Reworking a nanobody against Oligoflexus acylphosphatase

Target, acylphosphatase from Oligoflexus (possibly one domain of the full protein): MGKVAKRYYFKGRVQGVGFRYHTHSIAAAFPVQGFVQNLPDGRVEMHAEGEEEVLAALVEAIQDRFTGYIHSYEVQDVTALQLKGFEIRR
Starting binder, a nanobody of 113 residues: QVQLQESGGGLVQPGGSLRLSCAASGTTLSIGTVGWYRQAPGKERELVASIIGKRLKKYAESVEGRFTISRDNVKNTLYLQMNSLKPEDTAMYYCRDGLSDSWGQGTQVTVSS

The two are predicted to dock like this:
Amino acid sequence: MGKVAKRYYFKGRVQGVGFRYHTHSIAAAFPVQGFVQNLPDGRVEMHAEGEEEVLAALVEAIQDRFTGYIHSYEVQDVTALQLKGFEIRR
Amino acid sequence: QVQLQESGGGLVQPGGSLRLSCAASGTTLSIGTVGWYRQAPGKERELVASIIGKRLKKYAESVEGRFTISRDNVKNTLYLQMNSLKPEDTAMYYCRDGLSDSWGQGTQVTVSS
Repeated sequence: MGKVAKRYYFKGRVQGVGFRYHTHSIAAAFPVQGFVQNLPDGRVEMHAEGEEEVLAALVEAIQDRFTGYIHSYEVQDVTALQLKGFEIRR
Repeated sequence: QVQLQESGGGLVQPGGSLRLSCAASGTTLSIGTVGWYRQAPGKERELVASIIGKRLKKYAESVEGRFTISRDNVKNTLYLQMNSLKPEDTAMYYCRDGLSDSWGQGTQVTVSS
């Protein structure tokens, strides 16, 4: 199966710039599930489930779309939630 | 609304080569997932090759090493280079953009001696 779950925490000018909307649009075209959500501390959290190399390709696409906005991000391996889609959470 | 047009199929001898093209119109091919599928008579449609994101390529085991998927973003076109063709590759071939929920007419590939 090869499916993993990861949680990403994006830092930078990532809130108030359409980040969640465009990340959702990009992710819809990948074979992944998850969500994207603003955090109170100014970061954006993304939970993504899929093949590890597919998740890497997704993050590359997000970084390319937001060149100059993302200063850094952290990634953690997490337990899969077995989500069925990719959604925007508040 | 994206429309996809497959071409490049035909009759070829075993061991031969064909290059399929998938021209997109109405909008650009997805940045996410694009791919080629095939359906032989009496069988279900199966994934042959895909590009995921910028450069991740995946192939069905039965075609790995013989087929090459590529895309030309300037021409808004997806390609499938098929080498060392076998009778088992005979099928209708379809391209698909991961955001599209429709199939085109396809292009027939027939490998026969």

Residues are numbered sequentially along each chain as shown, so the nanobody numbers do not follow an antibody scheme. Acylphosphatase is a small enzyme that hydrolyses acyl phosphates. Every structure here is computed, and each change in binding reflects how a structure prediction model rates the modelled interface; nothing has been measured.

The site on the target has two characters. One part is small and greasy: Ala28 and Ala29 at a helix, then Phe30 and Pro31 in the loop that follows. The other is acidic: Glu51 in a loop, and Glu53, Glu60 and Asp64 in helical segments, with Val54 and Ala57 among them. In the starting model, the nanobody's CDR1 reaches target Ala29 through Thr33, which makes one hydrogen bond backbone to backbone and another from its side chain to the target's backbone. In CDR2, Ile52 covers target Phe30, Pro31 and Val54, while Leu56 sits against target Glu53 and Val54. Around them, Lys54 pairs with target Asp64, Arg55 with Glu60, and Lys58 with Glu51 and Glu53. In CDR3, Leu99 rests on target Ala28 and Ala29. Each variant below is compared with the best design so far, the baseline.

1. The first variant combines Leu56Arg in CDR2 with Leu99Lys in CDR3. It is predicted to bind much more weakly than the baseline, which stays as it was. In the baseline, Leu56 lies against target Glu53 and Val54, and Leu99 against target Ala28 and Ala29. The variant's modelled pose is too uncertain to assign new contacts. Exchanging two greasy side chains for charged ones plausibly costs nonpolar contact, but the pair cannot show which replacement matters more.

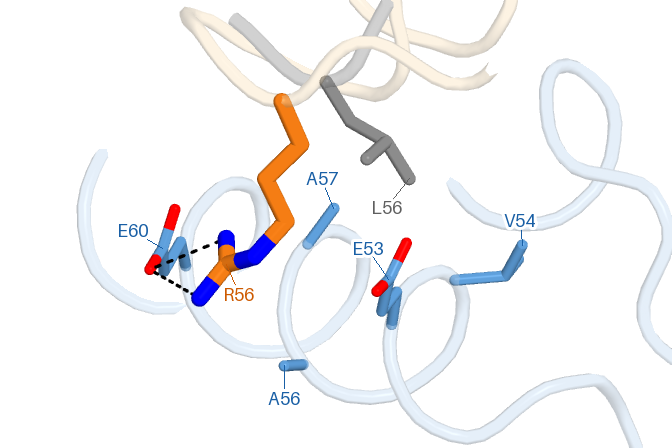
Close-up of Leu56Arg, with the old side chain in gray, the new one in orange and target Glu53, Val54, Ala56, Ala57 and Glu60 in blue. In every panel, a dashed line is a polar contact in that particular model; a bond that most other predictions lack is treated as absent in the text.

2. Gly98Lys places a long, charged side chain in CDR3. By the model, this variant is more likely to bind than the baseline, and it becomes the new baseline. Gly98 has no lasting contact with the target. Lys98 makes light contact with target Ala28, Ala29, Phe30 and Pro31. The likely benefit is reach: the chain of a lysine is long enough to add some cover over this patch, though contacts this light explain the gain only in part.

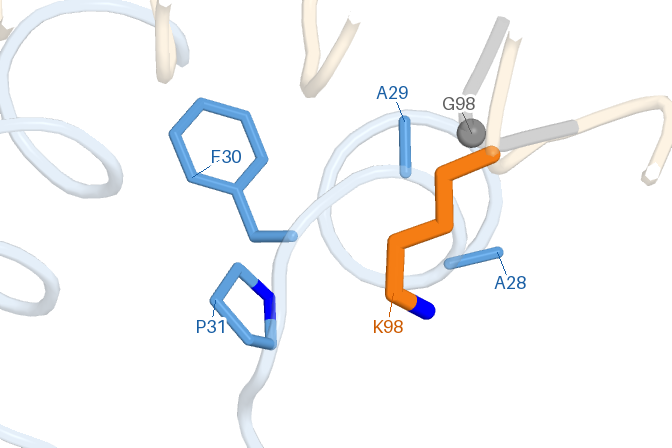
Close-up of Gly98Lys beside target Ala28, Ala29, Phe30 and Pro31.

3. Gly32Phe puts an aromatic ring into CDR1. Predicted binding is weaker, so the baseline is kept. Gly32 only grazes target Ala29 and Phe30, whereas Phe32 lies against both and also reaches target Ile26 and Ala61. On contacts alone this looks like an improvement, so they do not explain the result. The variant is a reminder that a larger contact area need not mean a better predicted interface.

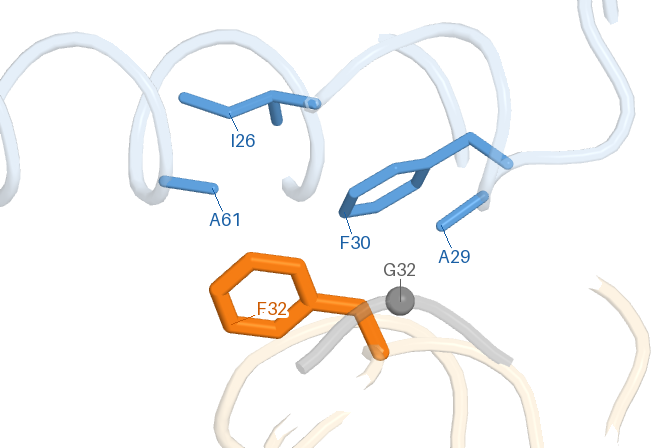
Close-up of Gly32Phe beside target Ile26, Ala29, Phe30 and Ala61.

4. Lys58Pro in CDR2 is joined by Leu99Tyr in CDR3. Predicted binding is essentially unchanged, and the baseline is retained. Pro58 loses the salt bridges that Lys58 makes with target Glu51 and Glu53, and finds no stable contact in their place. Tyr99 keeps to target Ala29 but trades Ala28 for Ser25. One replacement may offset the other, or both may matter little; the pair cannot tell these apart.

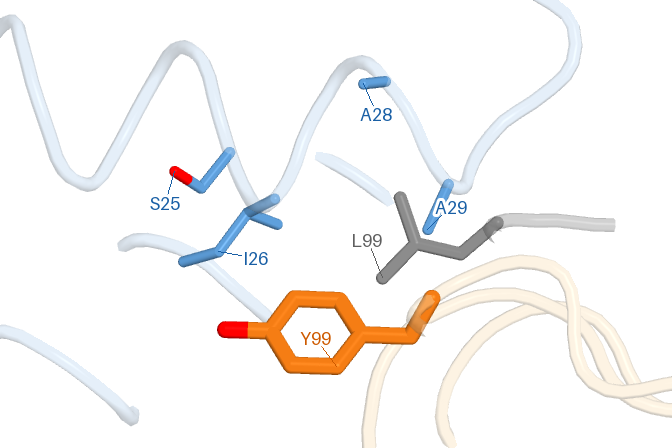
Close-up of Leu99Tyr beside target Ser25, Ile26, Ala28 and Ala29.

5. Gly53Ala adds a single methyl group in CDR2. The predicted effect is strongly negative, and the baseline does not change. Gly53 sits between the contact residues Ile52 and Lys54 and lightly meets target Phe30. With Ala53, the model no longer settles on a pose it trusts, so there are no new contacts to read. The probable reason is space: the loop seems to pass too close to the target here for even a small side chain.

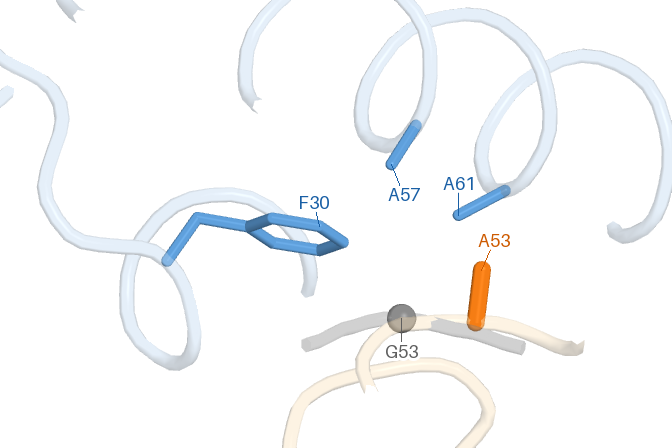
Close-up of Gly53Ala beside target Phe30, Ala57 and Ala61.

6. Leu56Phe exchanges one hydrophobic side chain in CDR2 for a larger, aromatic one. This variant is far less likely to bind, by the model, and is not carried forward. Leu56 fits against target Glu53 and Val54, but with Phe56 the placement of the binder becomes unreliable. Since the greasy character is kept, size is the likelier difficulty: a flat, rigid ring is harder to fit where a leucine sits.

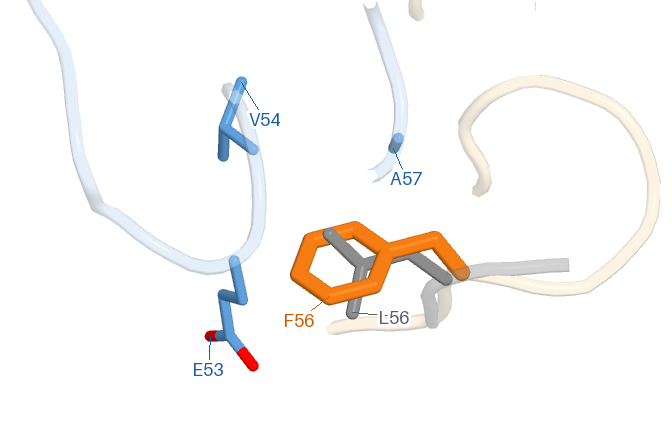
Close-up of Leu56Phe, laid onto the earlier design's pose, beside target Glu53, Val54 and Ala57.

7. Ile52Met replaces a branched side chain in CDR2 with a longer, more flexible one. The variant is predicted to bind more weakly, and the baseline stands. Ile52 touches target Phe30, Pro31 and Val54 together; Met52 holds on to Pro31 alone. Both side chains are hydrophobic, so shape is the likely difference, with the compact, branched isoleucine better able to fill the space between the three target residues.

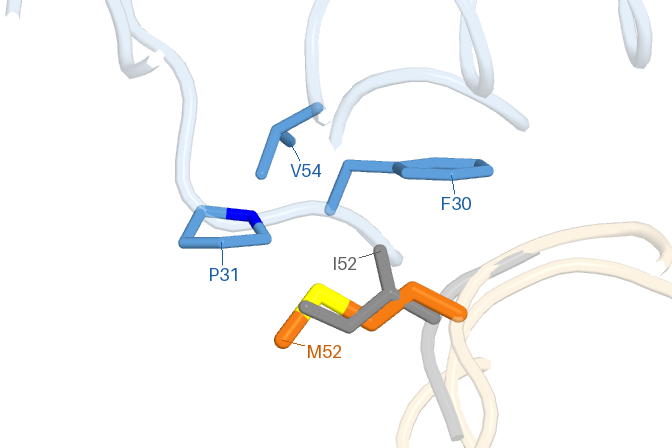
Close-up of Ile52Met beside target Phe30, Pro31 and Val54.

8. Gly53Asp returns to the CDR2 glycine, this time with an acidic side chain. Predicted binding is much weaker, so Gly53 remains in the baseline. Its light contact with target Phe30 gives way to a model without a dependable pose. A negative charge near an acidic surface may be unwelcome, but Gly53Ala falls just as clearly without any charge, so lack of room is the simpler inference for both.

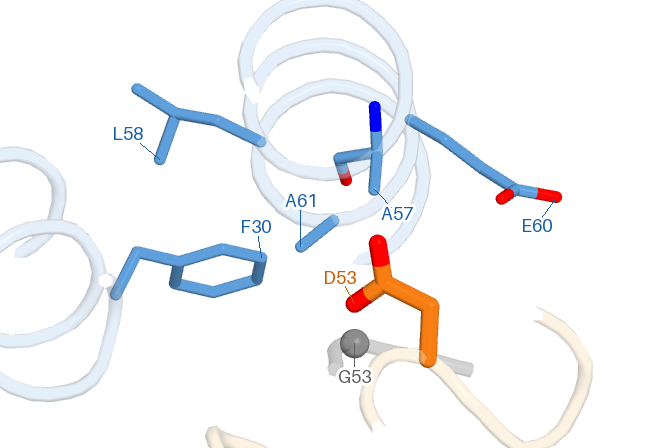
Close-up of Gly53Asp, laid onto the earlier design's pose, beside target Phe30, Ala57, Leu58, Glu60 and Ala61.

9. Leu56Arg is now tried by itself. The predicted effect is negative and large, and the baseline is unchanged. Leu56 rests on target Glu53 and Val54, while Arg56 leaves the model without a trustworthy pose. An arginine might be expected to suit Glu53, yet it appears to be a poor substitute for a hydrophobic side chain beside Val54. This replacement is therefore enough to account for a large loss like that of the first variant.

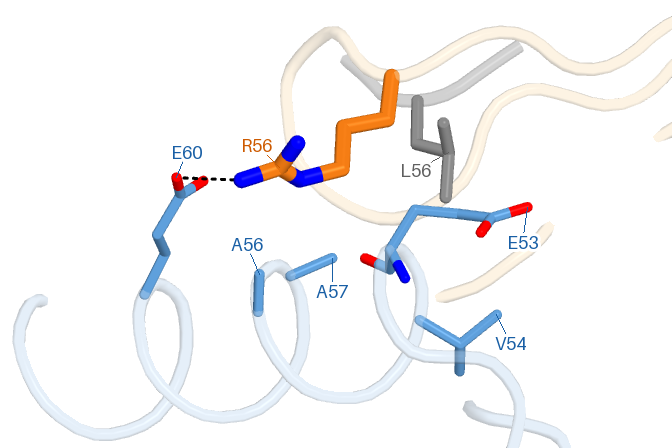
Close-up of Leu56Arg as a single replacement, beside target Glu53, Val54, Ala56, Ala57 and Glu60.

10. Leu99Arg exchanges a greasy CDR3 side chain for a long, positively charged one. The variant is predicted to bind more tightly, and it becomes the new baseline, now carrying Lys98 and Arg99. Leu99 lies on target Ala28 and Ala29, whereas Arg99 keeps only Ala29. The listed contacts shrink while the prediction improves, so they do not explain the gain. They do suggest that leucine's grip on Ala28 is not essential.

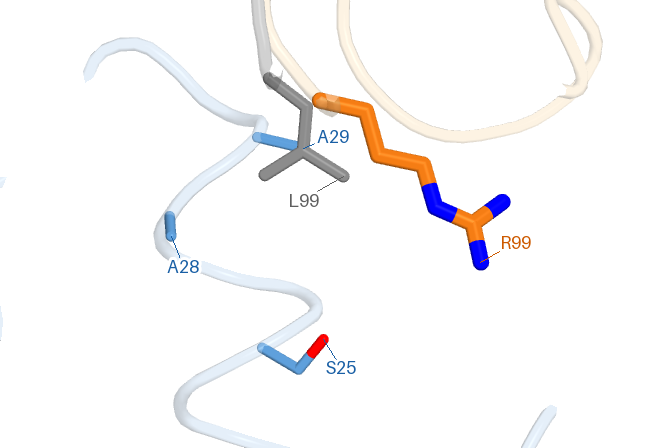
Close-up of Leu99Arg beside target Ser25, Ala28 and Ala29.

11. Thr33Ile changes the CDR1 residue that is hydrogen-bonded to the target. The variant is far less likely to bind, by the model, and the baseline holds. Thr33 bonds to target Ala29 through both its backbone and its side chain. Isoleucine has no hydroxyl to make the second bond, and the model gives no reliable pose from which to judge the first. Its bulk, branched close to the backbone, may also be hard to accommodate.

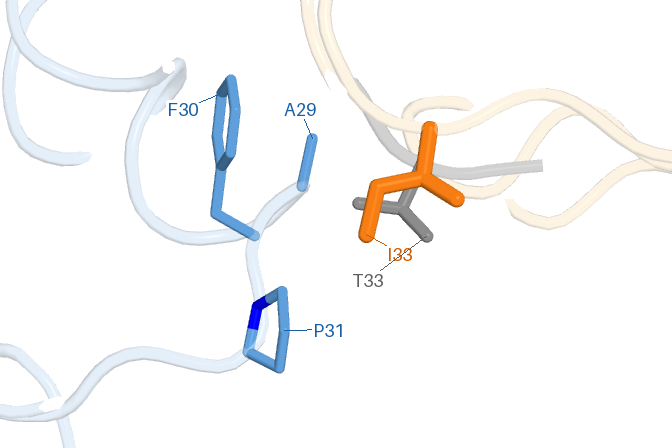
Close-up of Thr33Ile beside target Ala29, Phe30 and Pro31.

12. Lys98Glu reverses the charge at a CDR3 position already altered once. Predicted binding is weaker, and Lys98 stays. In the current baseline, Lys98 lies over target Ala29 and Phe30; Glu98 makes only slight contact with Ala29 and loses Phe30. The shorter side chain probably reaches less of the patch. The opposite charge may contribute too, but these contacts cannot separate the two effects.

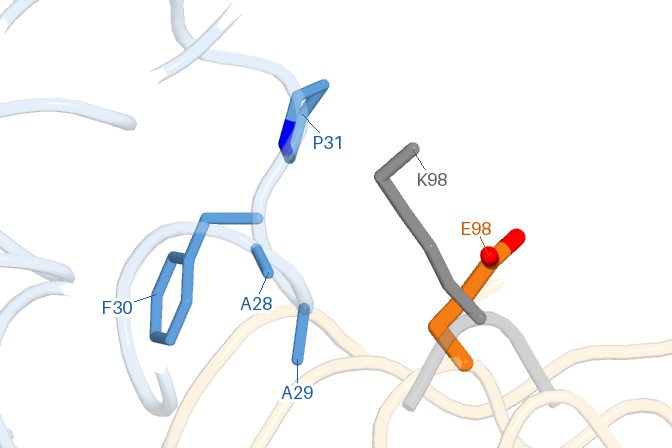
Close-up of Lys98Glu beside target Ala28, Ala29, Phe30 and Pro31.

13. Ser30Asp and Thr33Met are made together in CDR1. This variant is predicted to bind much more tightly, and both replacements enter the new baseline. Met33 keeps the backbone hydrogen bond to target Ala29, gives up the one made by the threonine side chain, and gains contact with target Pro31. Methionine's flexible, greasy chain plausibly suits that proline. Residue 30 has no lasting contact before or after, so any part played by Asp30 is unexplained, and the gain cannot be credited to Met33 alone.

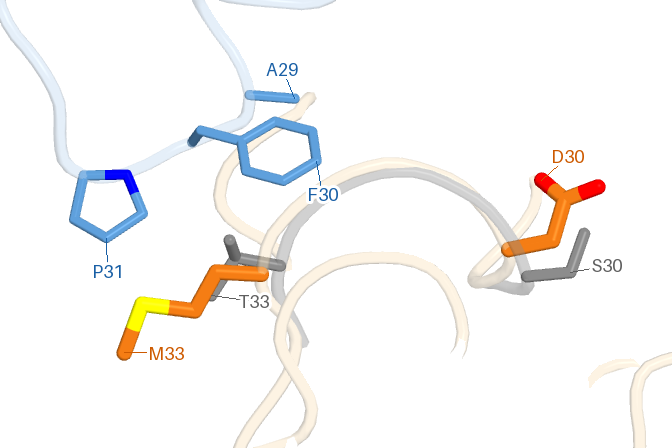
Close-up of Thr33Met and Ser30Asp beside target Ala29, Phe30 and Pro31.

14. Lys58Asn removes a positive charge from CDR2. The predicted effect is strongly negative, and the baseline keeps its lysine. Lys58 forms salt bridges with target Glu51 and Glu53, while Asn58 makes no stable contact. Losing a charge that faces two acids is the natural explanation. It carries a caveat, because Lys58Pro, made alongside Leu99Tyr in an earlier baseline, lost the same salt bridges at no net predicted cost.

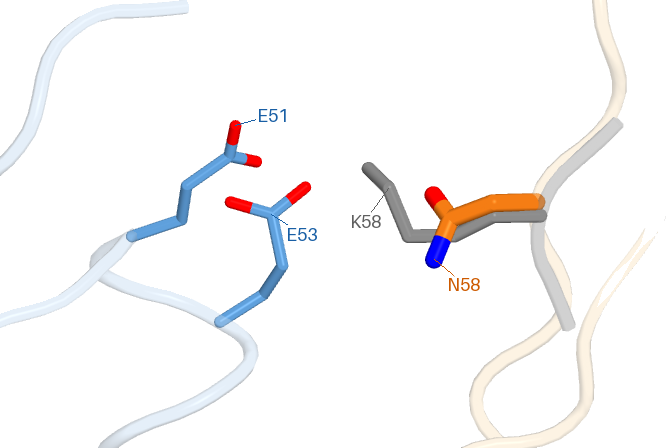
Close-up of Lys58Asn beside target Glu51 and Glu53.

15. Leu56Phe is repeated in the improved baseline. Predicted binding is again much weaker, and Leu56 is retained. This time the pose can be read: Phe56 still touches target Glu53 but loses Val54, and the neighboring Lys58 loses its salt bridge with Glu53. The ring's larger size probably disturbs the arrangement around Glu53, so the damage extends beyond the replaced residue.

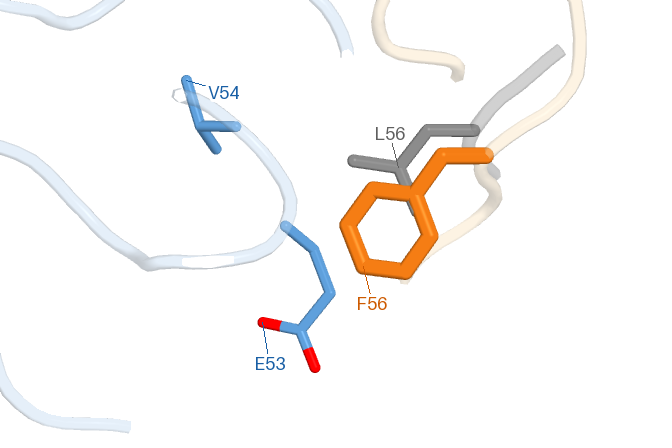
Close-up of Leu56Phe in the later baseline, beside target Glu53 and Val54.

16. Gly32Val in CDR1 is paired with Lys98Leu in CDR3. The variant is predicted to bind far more weakly, and neither replacement is kept. In the baseline, Gly32 lightly touches target Ala29 and Phe30, and Lys98 covers Ala29, Phe30 and Pro31. The variant yields no pose firm enough to interpret. Added bulk at position 32 is one plausible cause, but the loss of Lys98 is another, and the pair does not separate them.

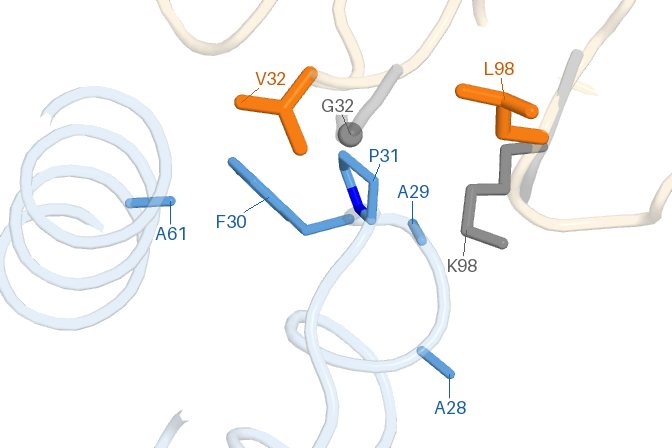
Close-up of Lys98Leu and Gly32Val, laid onto the earlier design's pose, beside target Ala28, Ala29, Phe30, Pro31 and Ala61.

17. Gly32Asp tests an acidic side chain at the same CDR1 glycine. By the model, the variant is much less likely to bind, and the glycine stays. The slight contact of Gly32 with target Ala29 and Phe30 is replaced by an unsettled pose. A charged group has little to gain beside an alanine and a phenylalanine, which may be part of the reason, although the uncertain model offers no direct evidence.

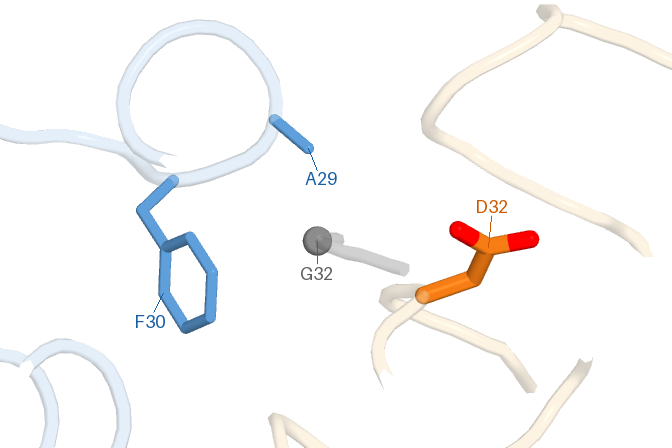
Close-up of Gly32Asp beside target Ala29 and Phe30.

18. Leu56Phe appears once more, now with Arg99His in CDR3. Predicted binding is much weaker, and the baseline is unchanged. Phe56 again keeps target Glu53 but loses Val54, and Lys58 again loses its salt bridge with Glu53. His99 still rests on target Ala29, as Arg99 does. Leu56Phe alone already brings a large predicted loss in this baseline, so the effect of His99 remains unknown.

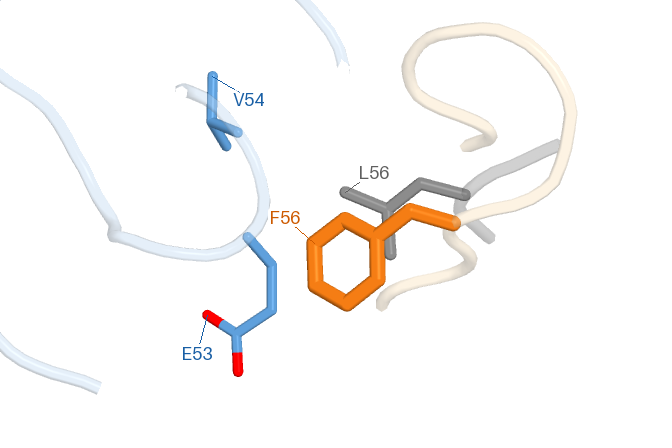
Close-up of Leu56Phe beside target Glu53 and Val54.

The best design overall is the variant with Ser30Asp and Thr33Met, which also carries Gly98Lys and Leu99Arg from earlier steps. It is predicted to bind far more tightly than the starting nanobody, with a confidently modelled interface.

Final design: QVQLQESGGGLVQPGGSLRLSCAASGTTLDIGMVGWYRQAPGKERELVASIIGKRLKKYAESVEGRFTISRDNVKNTLYLQMNSLKPEDTAMYYCRDKRSDSWGQGTQVTVSS

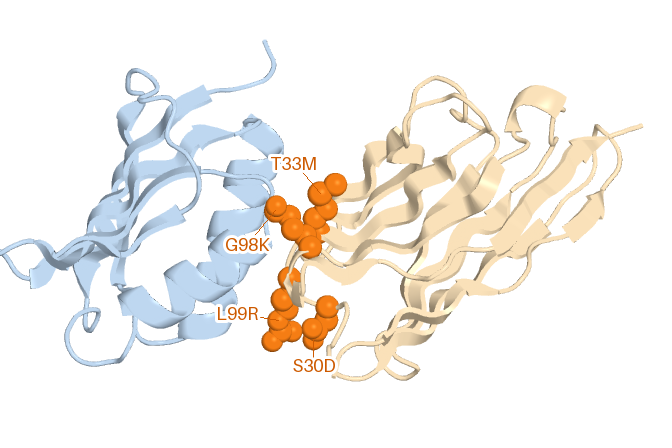
The whole final complex, with the target in pale blue, the binder in pale orange and the side chains that differ from the start as orange spheres.

What the predictions favor is a binder that matches both characters of this site. Against the acidic part, CDR2 supplies positive charge: Lys54 to target Asp64, Arg55 to Glu60, and Lys58 to Glu51 and Glu53. Lys54 and Arg55 are never varied, so their importance is inferred from contacts alone. Lys58 looks valuable in the final baseline, though the earlier proline pair leaves some doubt.

Between these charges, the interface wants compact, branched hydrophobic side chains. Ile52 spans target Phe30, Pro31 and Val54 better than methionine does. Leu56 is the most consistent lesson: arginine and phenylalanine both bring large predicted losses there, so neither charge nor a bulky ring is a good choice.

Gly53 and Gly32 are best left as glycines. Alanine and aspartate both fail badly at position 53. At position 32, phenylalanine and aspartate are each unfavorable alone, and valine fails in a pair.

In CDR1, position 33 should keep its backbone hydrogen bond to target Ala29. A flexible methionine that also reaches Pro31 appears favorable, while isoleucine does not, but methionine was tested only together with Asp30. In CDR3, a long, positively charged side chain is favored at both 98 and 99. Lysine at 98 outperforms glycine and glutamate, and arginine at 99 outperforms leucine, although the contacts do not show why. Extra contact is not a dependable guide by itself: Phe32 gains neighbors and is still predicted to bind more weakly.